The starting design is a helical minibinder of 85 residues that rests its second and fourth helices against a YCII-related domain-containing protein from Actinomycetes.

Target sequence: MAIFAVEYNYVTDRDEEMAQVRPTHRAFNGELAEQGKLIAAGPYVGTHDALIVVRAESAEAALELLESDPFNQAGFIAKRTPRQWNPVIGQIEA

Starting binder sequence: SGDKKEEIQEFVVKVIKRLFKKSKSIQERYAKLLEKILSKVHDEEDIEKILEKAKKLKNATTIKLLKFISFVYNLAEKAEEAANN

Predicted structure:
């Protein structure tokens, strides 16, 4: 089990639709957090991008875990870029 | 109201299965999410509004389904805030 930082690059012209779906997106991510699978999620301030940090066996597994994200299923995410992250220092355990 | 929540779930699960026909795991994730948030709604007027909206989802797009789930979530959050105050 490793940690993956998954960057979302959102489409830039559907903010109102995203706002209407955001409660479902938050509820979905909240469930993953309760299961211990999602460590943190949030937007890069002032951008149309977000960082989703999850526990998964591989980059492919991280993307599969997040496939059901309402923002992904609604077509709001132009690109998802997983990168394995090794938190050597701090309070997050790999 | 328990039978109305069951009816809501039946309507919405049919839509979920249609929209996510190729992925049983996605179907299960959305069905379970709906069940959990719906269980937090207790006001009968809110449950009636949800049922009325659920009946209109038969031919909904994915975005319309997700907006519907957001509507239920907001009512569940309202109910939880009222219970805690």
């Amino acid at each position: 089990m490793a940690i993956f930082a998954v960057e979302y690059n959102y489409v830039t012209d559907r903010d109102e639709e995203m706002a209407q779906v955001r409660p479902t997106h938050r509820a979905f991510n909240g469930e993953l957090a309760e299961q211990g699978k999602l460590i943190a999620a949030g937007p890069y301030v002032g951008t149309h991008d977000a960082l989703i940090v999850v526990r998964a066996e591989s980059a492919e597994a991280a993307l599969e875990l997040l496939e059901s994200d309402p923002f992904n299923q609604a077509g709001f995410i132009a690109k998802r870029t997983p990168r394995q992250w090794n938190p050597v220092i701090g309070q997050i355990e790999a | 109201s328990g039978d109305k929540k069951e009816e809501i779930q039946e309507f919405v699960v049919k839509v979920i299965k249609r929209l996510f026909k190729k992925s049983k795991s996605i179907q299960e994730r959305y069905a379970k999410l709906l069940e959990k948030i719906l269980s937090k709604v207790h006001d009968e007027e809110d449950i009636e509004k949800i049922l009325e909206k659920a009946k209109k989802l038969k031919n909904a797009t994915t975005i319309k389904l997700l907006k519907f789930i957001s509507f239920v979530y907001n009512l569940a959050e309202k109910a939880e805030e009222a219970a805690n105050n």

All structures and binding outcomes described here are computed predictions, not measurements.

Binder helix 4 lies along the target helix running through Q20, V21, P23, T24 and A27, which it meets with L66, K67, I69, S70 and Y73. Nearby, binder T62 and I63 reach target Q73 and F76. On binder helix 2, R29, L33 and K36 face target F28, A27 and the acidic pair E31 and E34, while Y30 sits against target S68, P70 and Q73. Binder F20, in a loop, also touches target Q73. Every edit is to the binder, and each variant is compared with its parent, the best design so far.

In the L33->D variant, the predicted interaction with the target is greatly weakened. The parent's leucine rests on target A27, whereas aspartate finds no lasting partner, and binder Y30 loses its packing against target P70. A short, charged side chain is probably a poor match for the methyl group of alanine, which offers nothing to replace the water around a carboxylate.

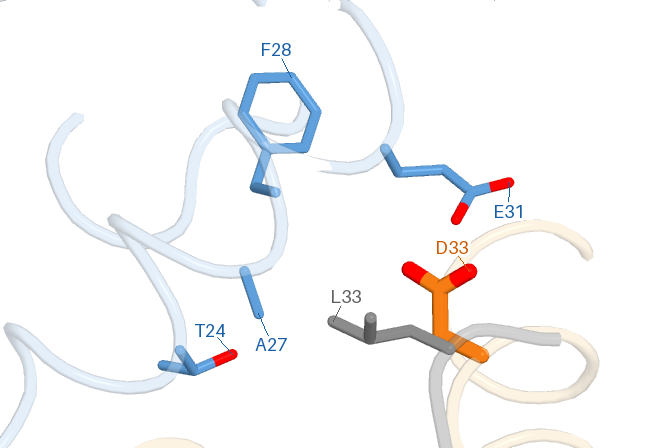
L33->D beside target A27, F28 and E31, with the old side chain in gray, the new one in orange and target residues in blue. Dashes in these pictures mark polar contacts in a single prediction; the text goes by what most predictions agree on, which may be fewer bonds.

The modelled interaction between the target and the S70->F variant suffers badly. Serine hydrogen bonds to the target backbone at Q20 and T24 and to the T24 side chain. Phenylalanine gives up those bonds and lies against target P23 and T24. Contacts shift elsewhere too: binder I63 gains target E17, while binder L33 leaves target A27. The ring plausibly needs more room than this close approach of helices allows.

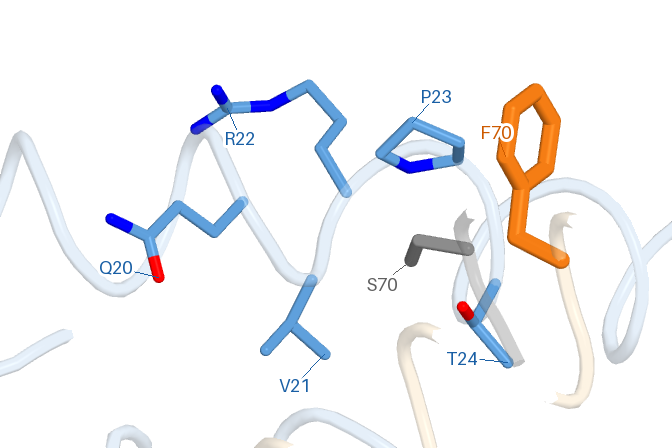
S70->F with target Q20, P23 and T24.

L66->G is expected to weaken binding severely. Leucine bridges target V21 and P70, nonpolar residues on separate helices, while its backbone hydrogen bonds to target T24. With glycine, the binder cannot be placed reliably on the target. The likely cost is the missing hydrophobic bridge, perhaps compounded by a more flexible helix 4.

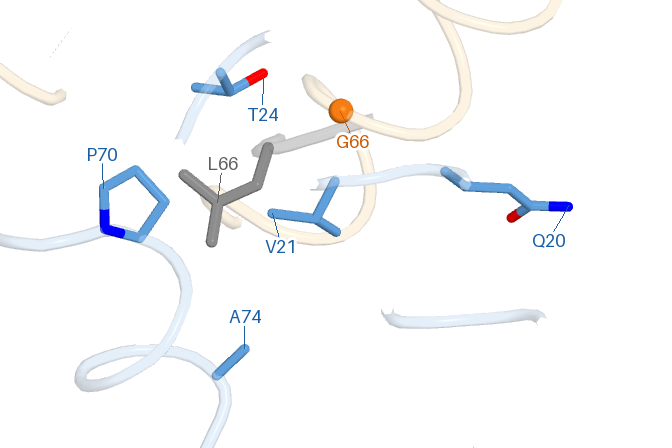
L66->G among target V21, T24 and P70.

Following L66->W, the complex with the target is predicted to be much less stable. Tryptophan keeps the leucine's contacts and adds packing on target T24, but binder Y30 and T62 both come away from target Q73. The site seems to care about size and shape, since a large ring can make contacts of its own while displacing its neighbours.

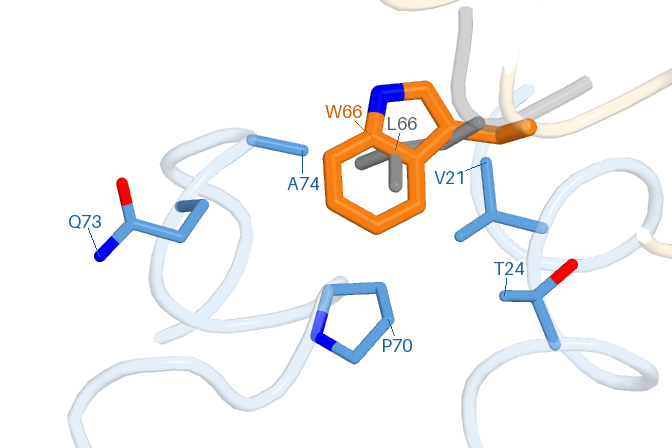
L66->W among target V21, T24, P70 and Q73.

From what the model says, I69->V likely diminishes binding by a wide margin. Isoleucine lies against target T24, and the valine variant has no dependable bound arrangement. Valine is only one carbon smaller, so reach may matter here, though this modest contact does not explain so large a loss.

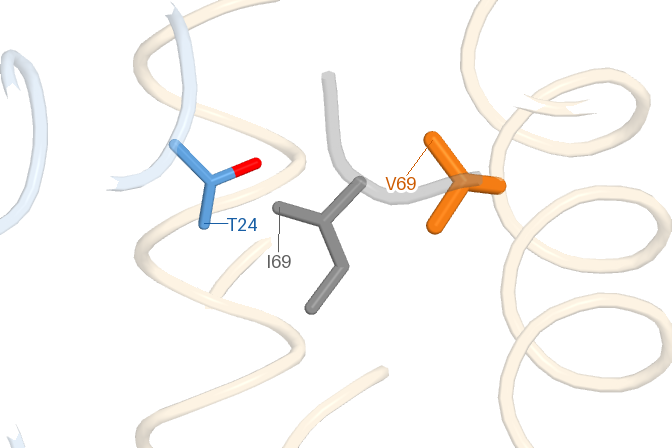
I69->V near target T24, with the variant laid onto the parent's pose.

For the Y30->I variant, the computed strength of binding shrinks. Tyrosine hydrogen bonds to the backbone of target S68 and lays its ring against target P70 and Q73. Isoleucine holds none of these, although binder I26 now touches target S68. A short, branched side chain apparently cannot stand in for a long ring with a polar tip.

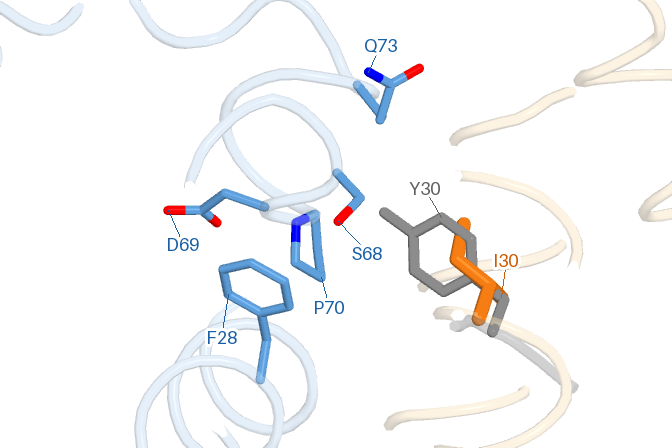
Y30->I facing target S68, P70 and Q73.

In the variant combining I26->H and I63->K, the predicted interaction is greatly weakened. Binder I26 only grazes target E67, S68 and Q73, whereas histidine packs against them and hydrogen bonds to S68 and Q73. Lysine keeps the contact of binder I63 with target F76, adds target A74 and forms a salt bridge with target E17, but it also approaches the positive target R14. That repulsion, or the cost of taking polar groups out of water, may outweigh the gains. Neither edit can be blamed alone.

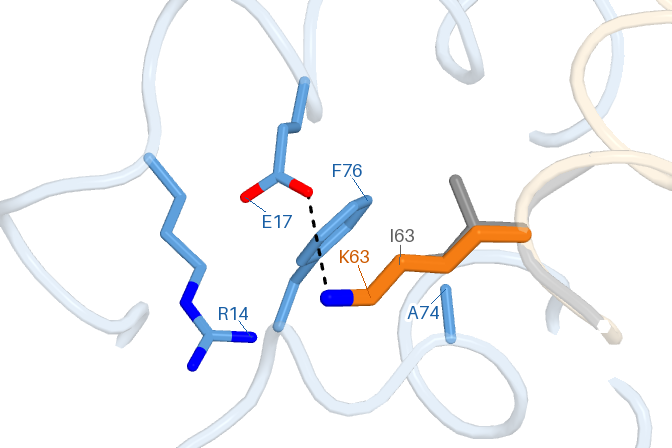
I63->K with target R14, E17, A74 and F76.

The modelled interaction between the target and the Y73->W variant suffers heavily. The parent's tyrosine covers target P23 and A27, small nonpolar residues that suit a flat ring. With tryptophan, the binder's placement becomes uncertain. The wider ring may not fit, but there are no trustworthy new contacts to confirm this.

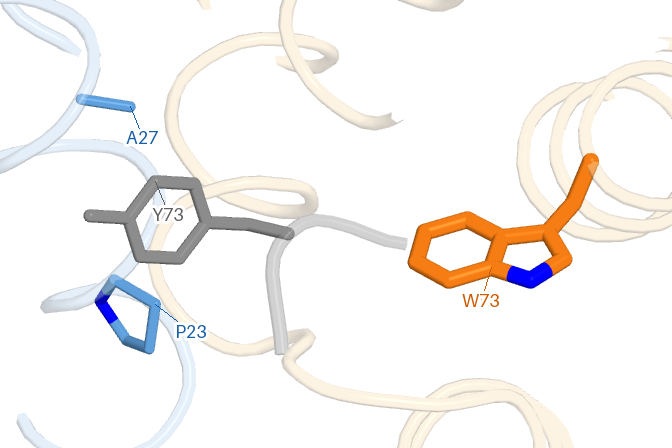
Y73->W near target P23 and A27, with the variant laid onto the parent's pose.

Together, F20->T and R29->Y are expected to weaken binding. Threonine loses the loop's contact with target Q73, while tyrosine keeps the arginine's contact with target F28 and adds target S68. Farther along helix 2, binder L33 leaves target A27 and binder K36 loses its salt bridge to target E34. The helix may have shifted, and either edit could be responsible.

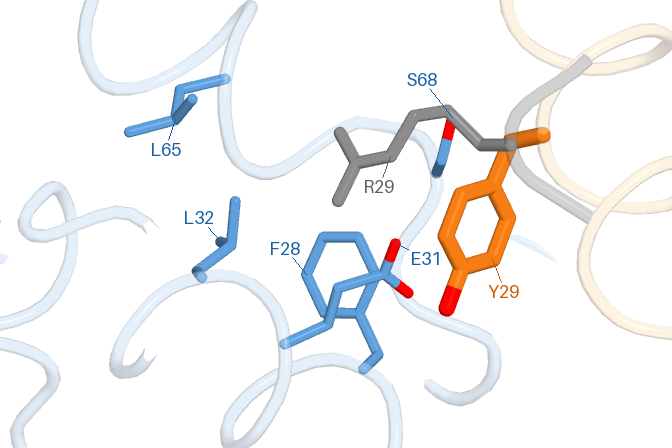
R29->Y with target F28, L65 and S68.

Following R29->L, the complex with the target is predicted to be more stable. Leucine stays on target F28 and also reaches target S68, and binder N74 gains a contact with target P23. A compact, uncharged side chain probably settles beside the phenyl ring more easily than long, charged arginine. This variant becomes the parent.

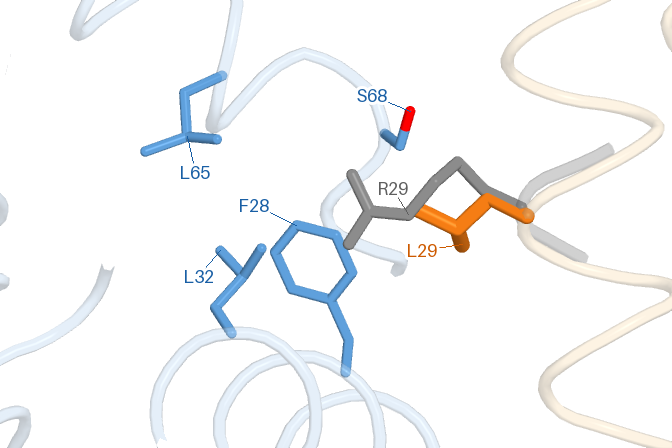
R29->L with target F28, L32, L65 and S68.

According to the model, I26->K with S70->G likely has little net effect on binding. Lysine trades the isoleucine's contact with target S68 for a salt bridge to target E67 and packing on target Q73. Glycine retains only the backbone hydrogen bond to target T24, and binder L29 slips off target S68. An even result can mean neutral edits or opposing ones. The parent is kept.

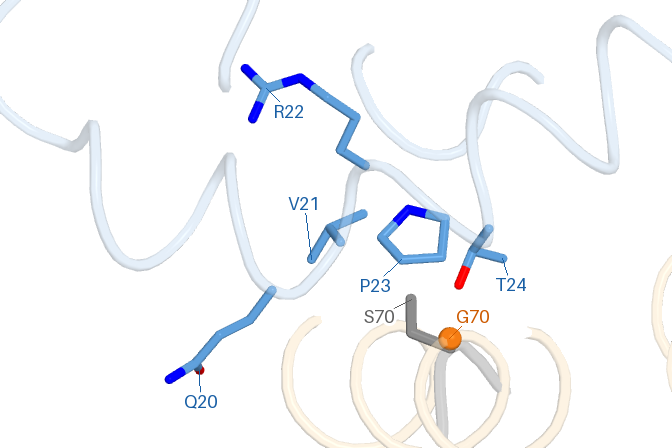
S70->G, made alongside I26->K, with target Q20, P23 and T24.

For the variant with I26->S and S70->N, the computed strength of binding shrinks sharply. The new serine hydrogen bonds to target S68, where isoleucine packs in the parent. Asparagine still bonds to the backbone of target Q20 but loses the side-chain bonds to target V21 and T24. Binder L66 and N74 also part from target A74 and P23, respectively. Crowding at binder position 70 would agree with the phenylalanine result, although the edits are not separated here.

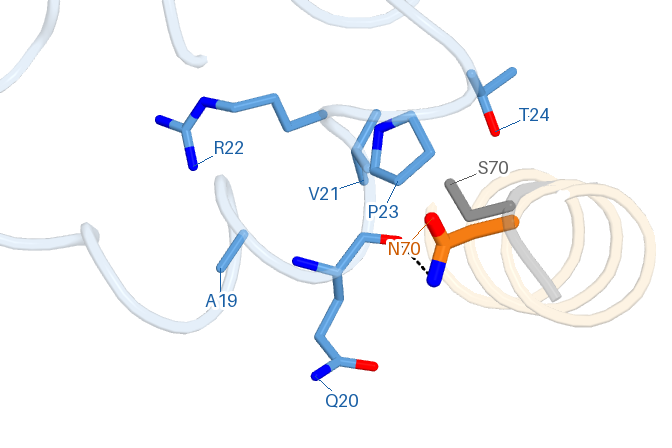
S70->N with target Q20, V21, P23 and T24.

In the variant with S70->G alone, the predicted interaction is strengthened. The serine's side-chain hydrogen bonds and its packing on target P23 disappear, leaving the backbone bond to target T24, so the contacts do not explain the gain. Perhaps the helices sit together more comfortably with no side chain between them. Since the same edit gives no net gain when paired with I26->K, that lysine appears to be a cost despite its salt bridge. The parent now carries L29 and G70.

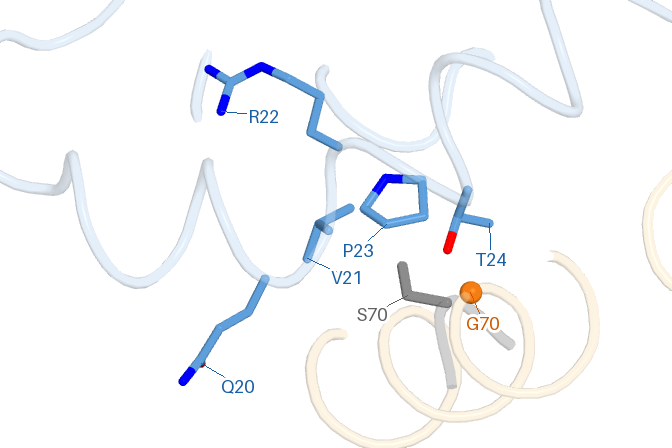
S70->G beside the target stretch from Q20 to T24.

The modelled interaction between the target and the Y30->L variant suffers greatly. Leucine loses the hydrogen bond to the target S68 backbone and the packing on target S68, P70 and Q73, and binder L29 also lets go of target S68. As with isoleucine, hydrophobicity seems insufficient without the reach and hydroxyl of tyrosine.

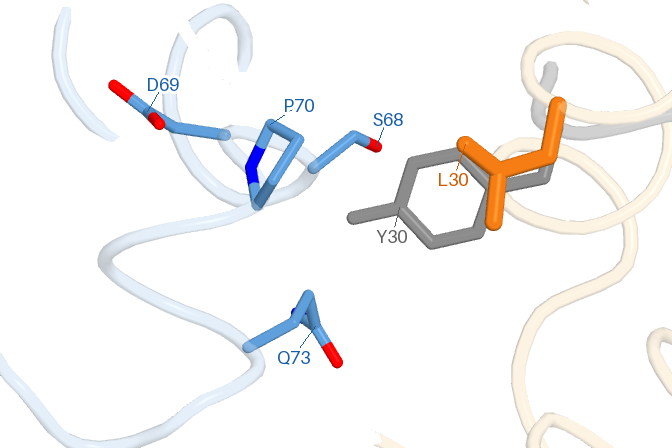
Y30->L facing target S68, P70 and Q73.

L66->Y is expected to weaken binding substantially. Tyrosine still touches target V21 and P70, and it exchanges target A74 for T24 and Q73. Around it, binder F20, L29 and I63 lose their respective contacts with target Q73, S68 and F76. This echoes tryptophan and suggests that an aromatic ring here unsettles the surrounding interface.

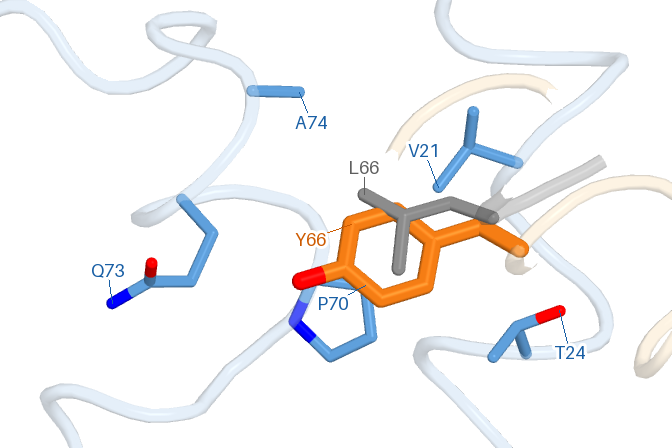
L66->Y among target V21, T24, P70 and A74.

Following K36->Y and G70->Q, the complex is predicted to be far less stable. In the parent, lysine forms salt bridges with target E31 and E34, and the glycine backbone bonds to target T24. The variant settles into no reliable position. Lost charge pairing and renewed bulk at binder position 70 are both plausible causes.

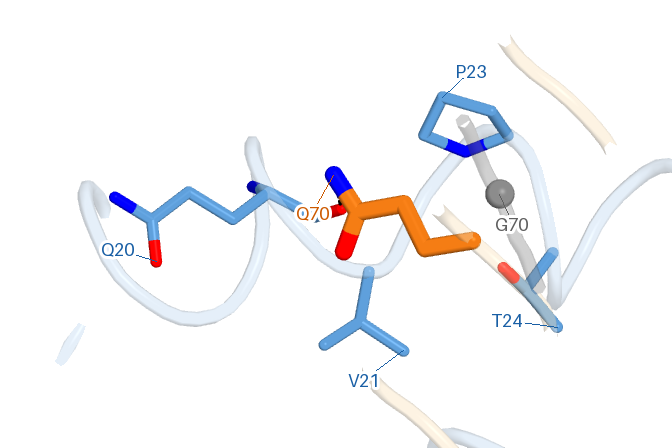
G70->Q with target Q20, P23 and T24.

From what the model says, K67->L with Y73->L likely diminishes binding a great deal. At binder position 67, leucine keeps the packing on target Q20 without the lysine's hydrogen bond. At binder position 73, it touches target A27 but no longer P23. Binder L33 and N74 lose their contacts with that same patch. Poorer coverage of the patch is a reasonable explanation, though the pairing leaves each edit's share open.

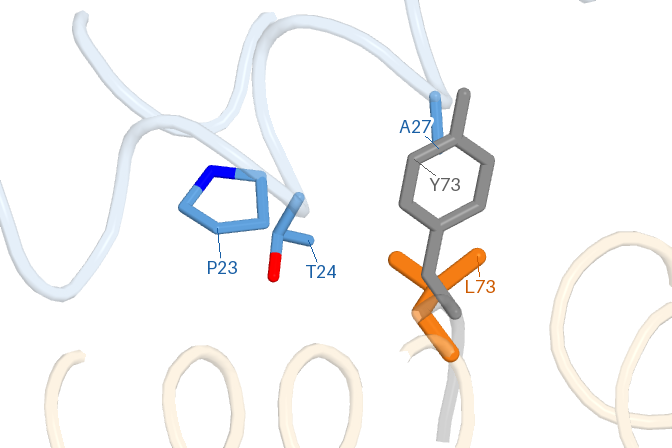
Y73->L over target P23, T24 and A27.

For the variant with I26->V and L33->M, the computed strength of binding falls steeply. The parent's isoleucine and leucine touch target S68 and A27, respectively, while the variant cannot be positioned with confidence. Both edits preserve nonpolar character, which hints that shape matters at one or both sites.

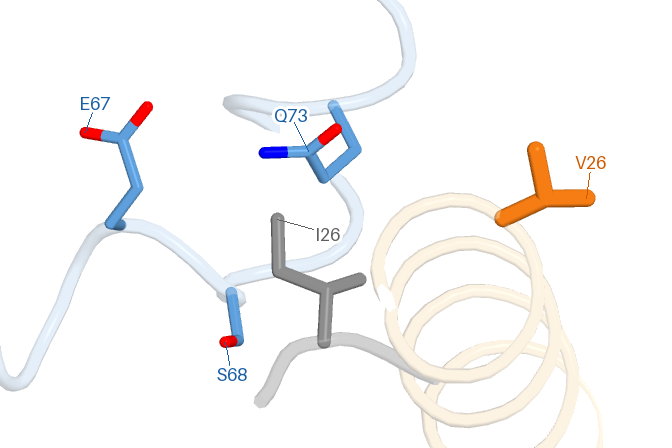
I26->V near target E67, S68 and Q73, with the variant laid onto the parent's pose.

In the variant with L29->Q and K67->I, the predicted interaction is strengthened. Glutamine replaces the leucine's packing on target F28 and S68 with a hydrogen bond to S68, which binder I26 stops touching. Isoleucine stays against target Q20 but gives up the lysine's hydrogen bond. A neutral amide may suit the serine, and isoleucine may suit the carbon stem of target Q20, but the gain belongs to the pair. Both edits are carried forward.

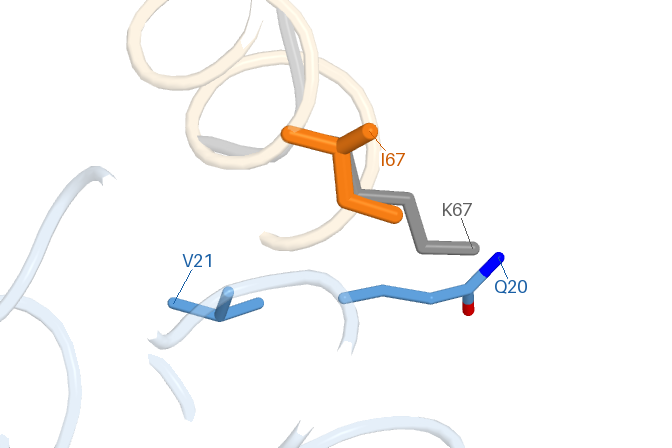
K67->I beside target Q20 and V21.

This variant is the best design overall. It differs from the start by R29->Q, K67->I and S70->G, has a confidently modelled interface and is predicted to bind far better.

Final binder sequence: SGDKKEEIQEFVVKVIKRLFKKSKSIQEQYAKLLEKILSKVHDEEDIEKILEKAKKLKNATTIKLLIFIGFVYNLAEKAEEAANN

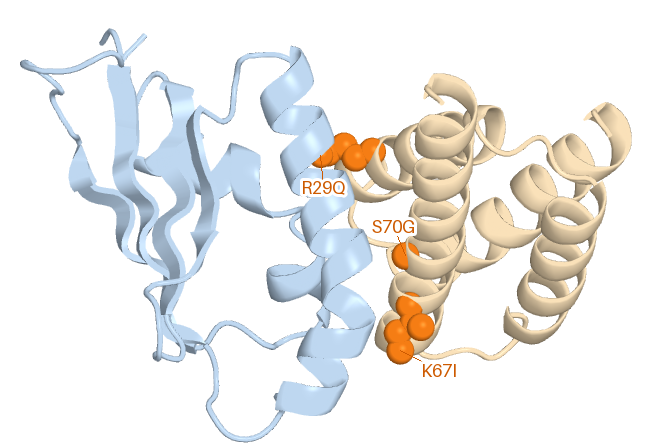
The whole final complex, with the target in pale blue, the binder in pale orange and the side chains that differ from the start as orange spheres.

Against this target, the predictions favor a closely fitted helix 4. Binder position 66 prefers leucine between target V21, P70 and A74, with glycine and aromatic rings faring much worse. Binder position 69 prefers isoleucine to valine against target T24, and binder position 73 does best with tyrosine across target P23 and A27. At binder position 70, glycine is favored and serine is workable, while every variant with something larger fares poorly.

On helix 2, the predictions favor Y30 reaching the backbone of target S68 and L33 resting on target A27. Support for the remaining choices comes from paired edits and is less direct: binder Q29 and I67 together against target S68 and Q20, binder K36 opposite target E31 and E34, and nonpolar binder F20, I26 and I63 around target Q73, A74 and F76. The things to avoid are bulk where the helices meet, shortened side chains at binder positions 30, 66 and 69, an acid facing target A27 and possibly a positive charge near target R14. Extra hydrogen bonds and salt bridges do not by themselves improve predicted binding, so each side chain is best judged by how it fits with the rest of the interface.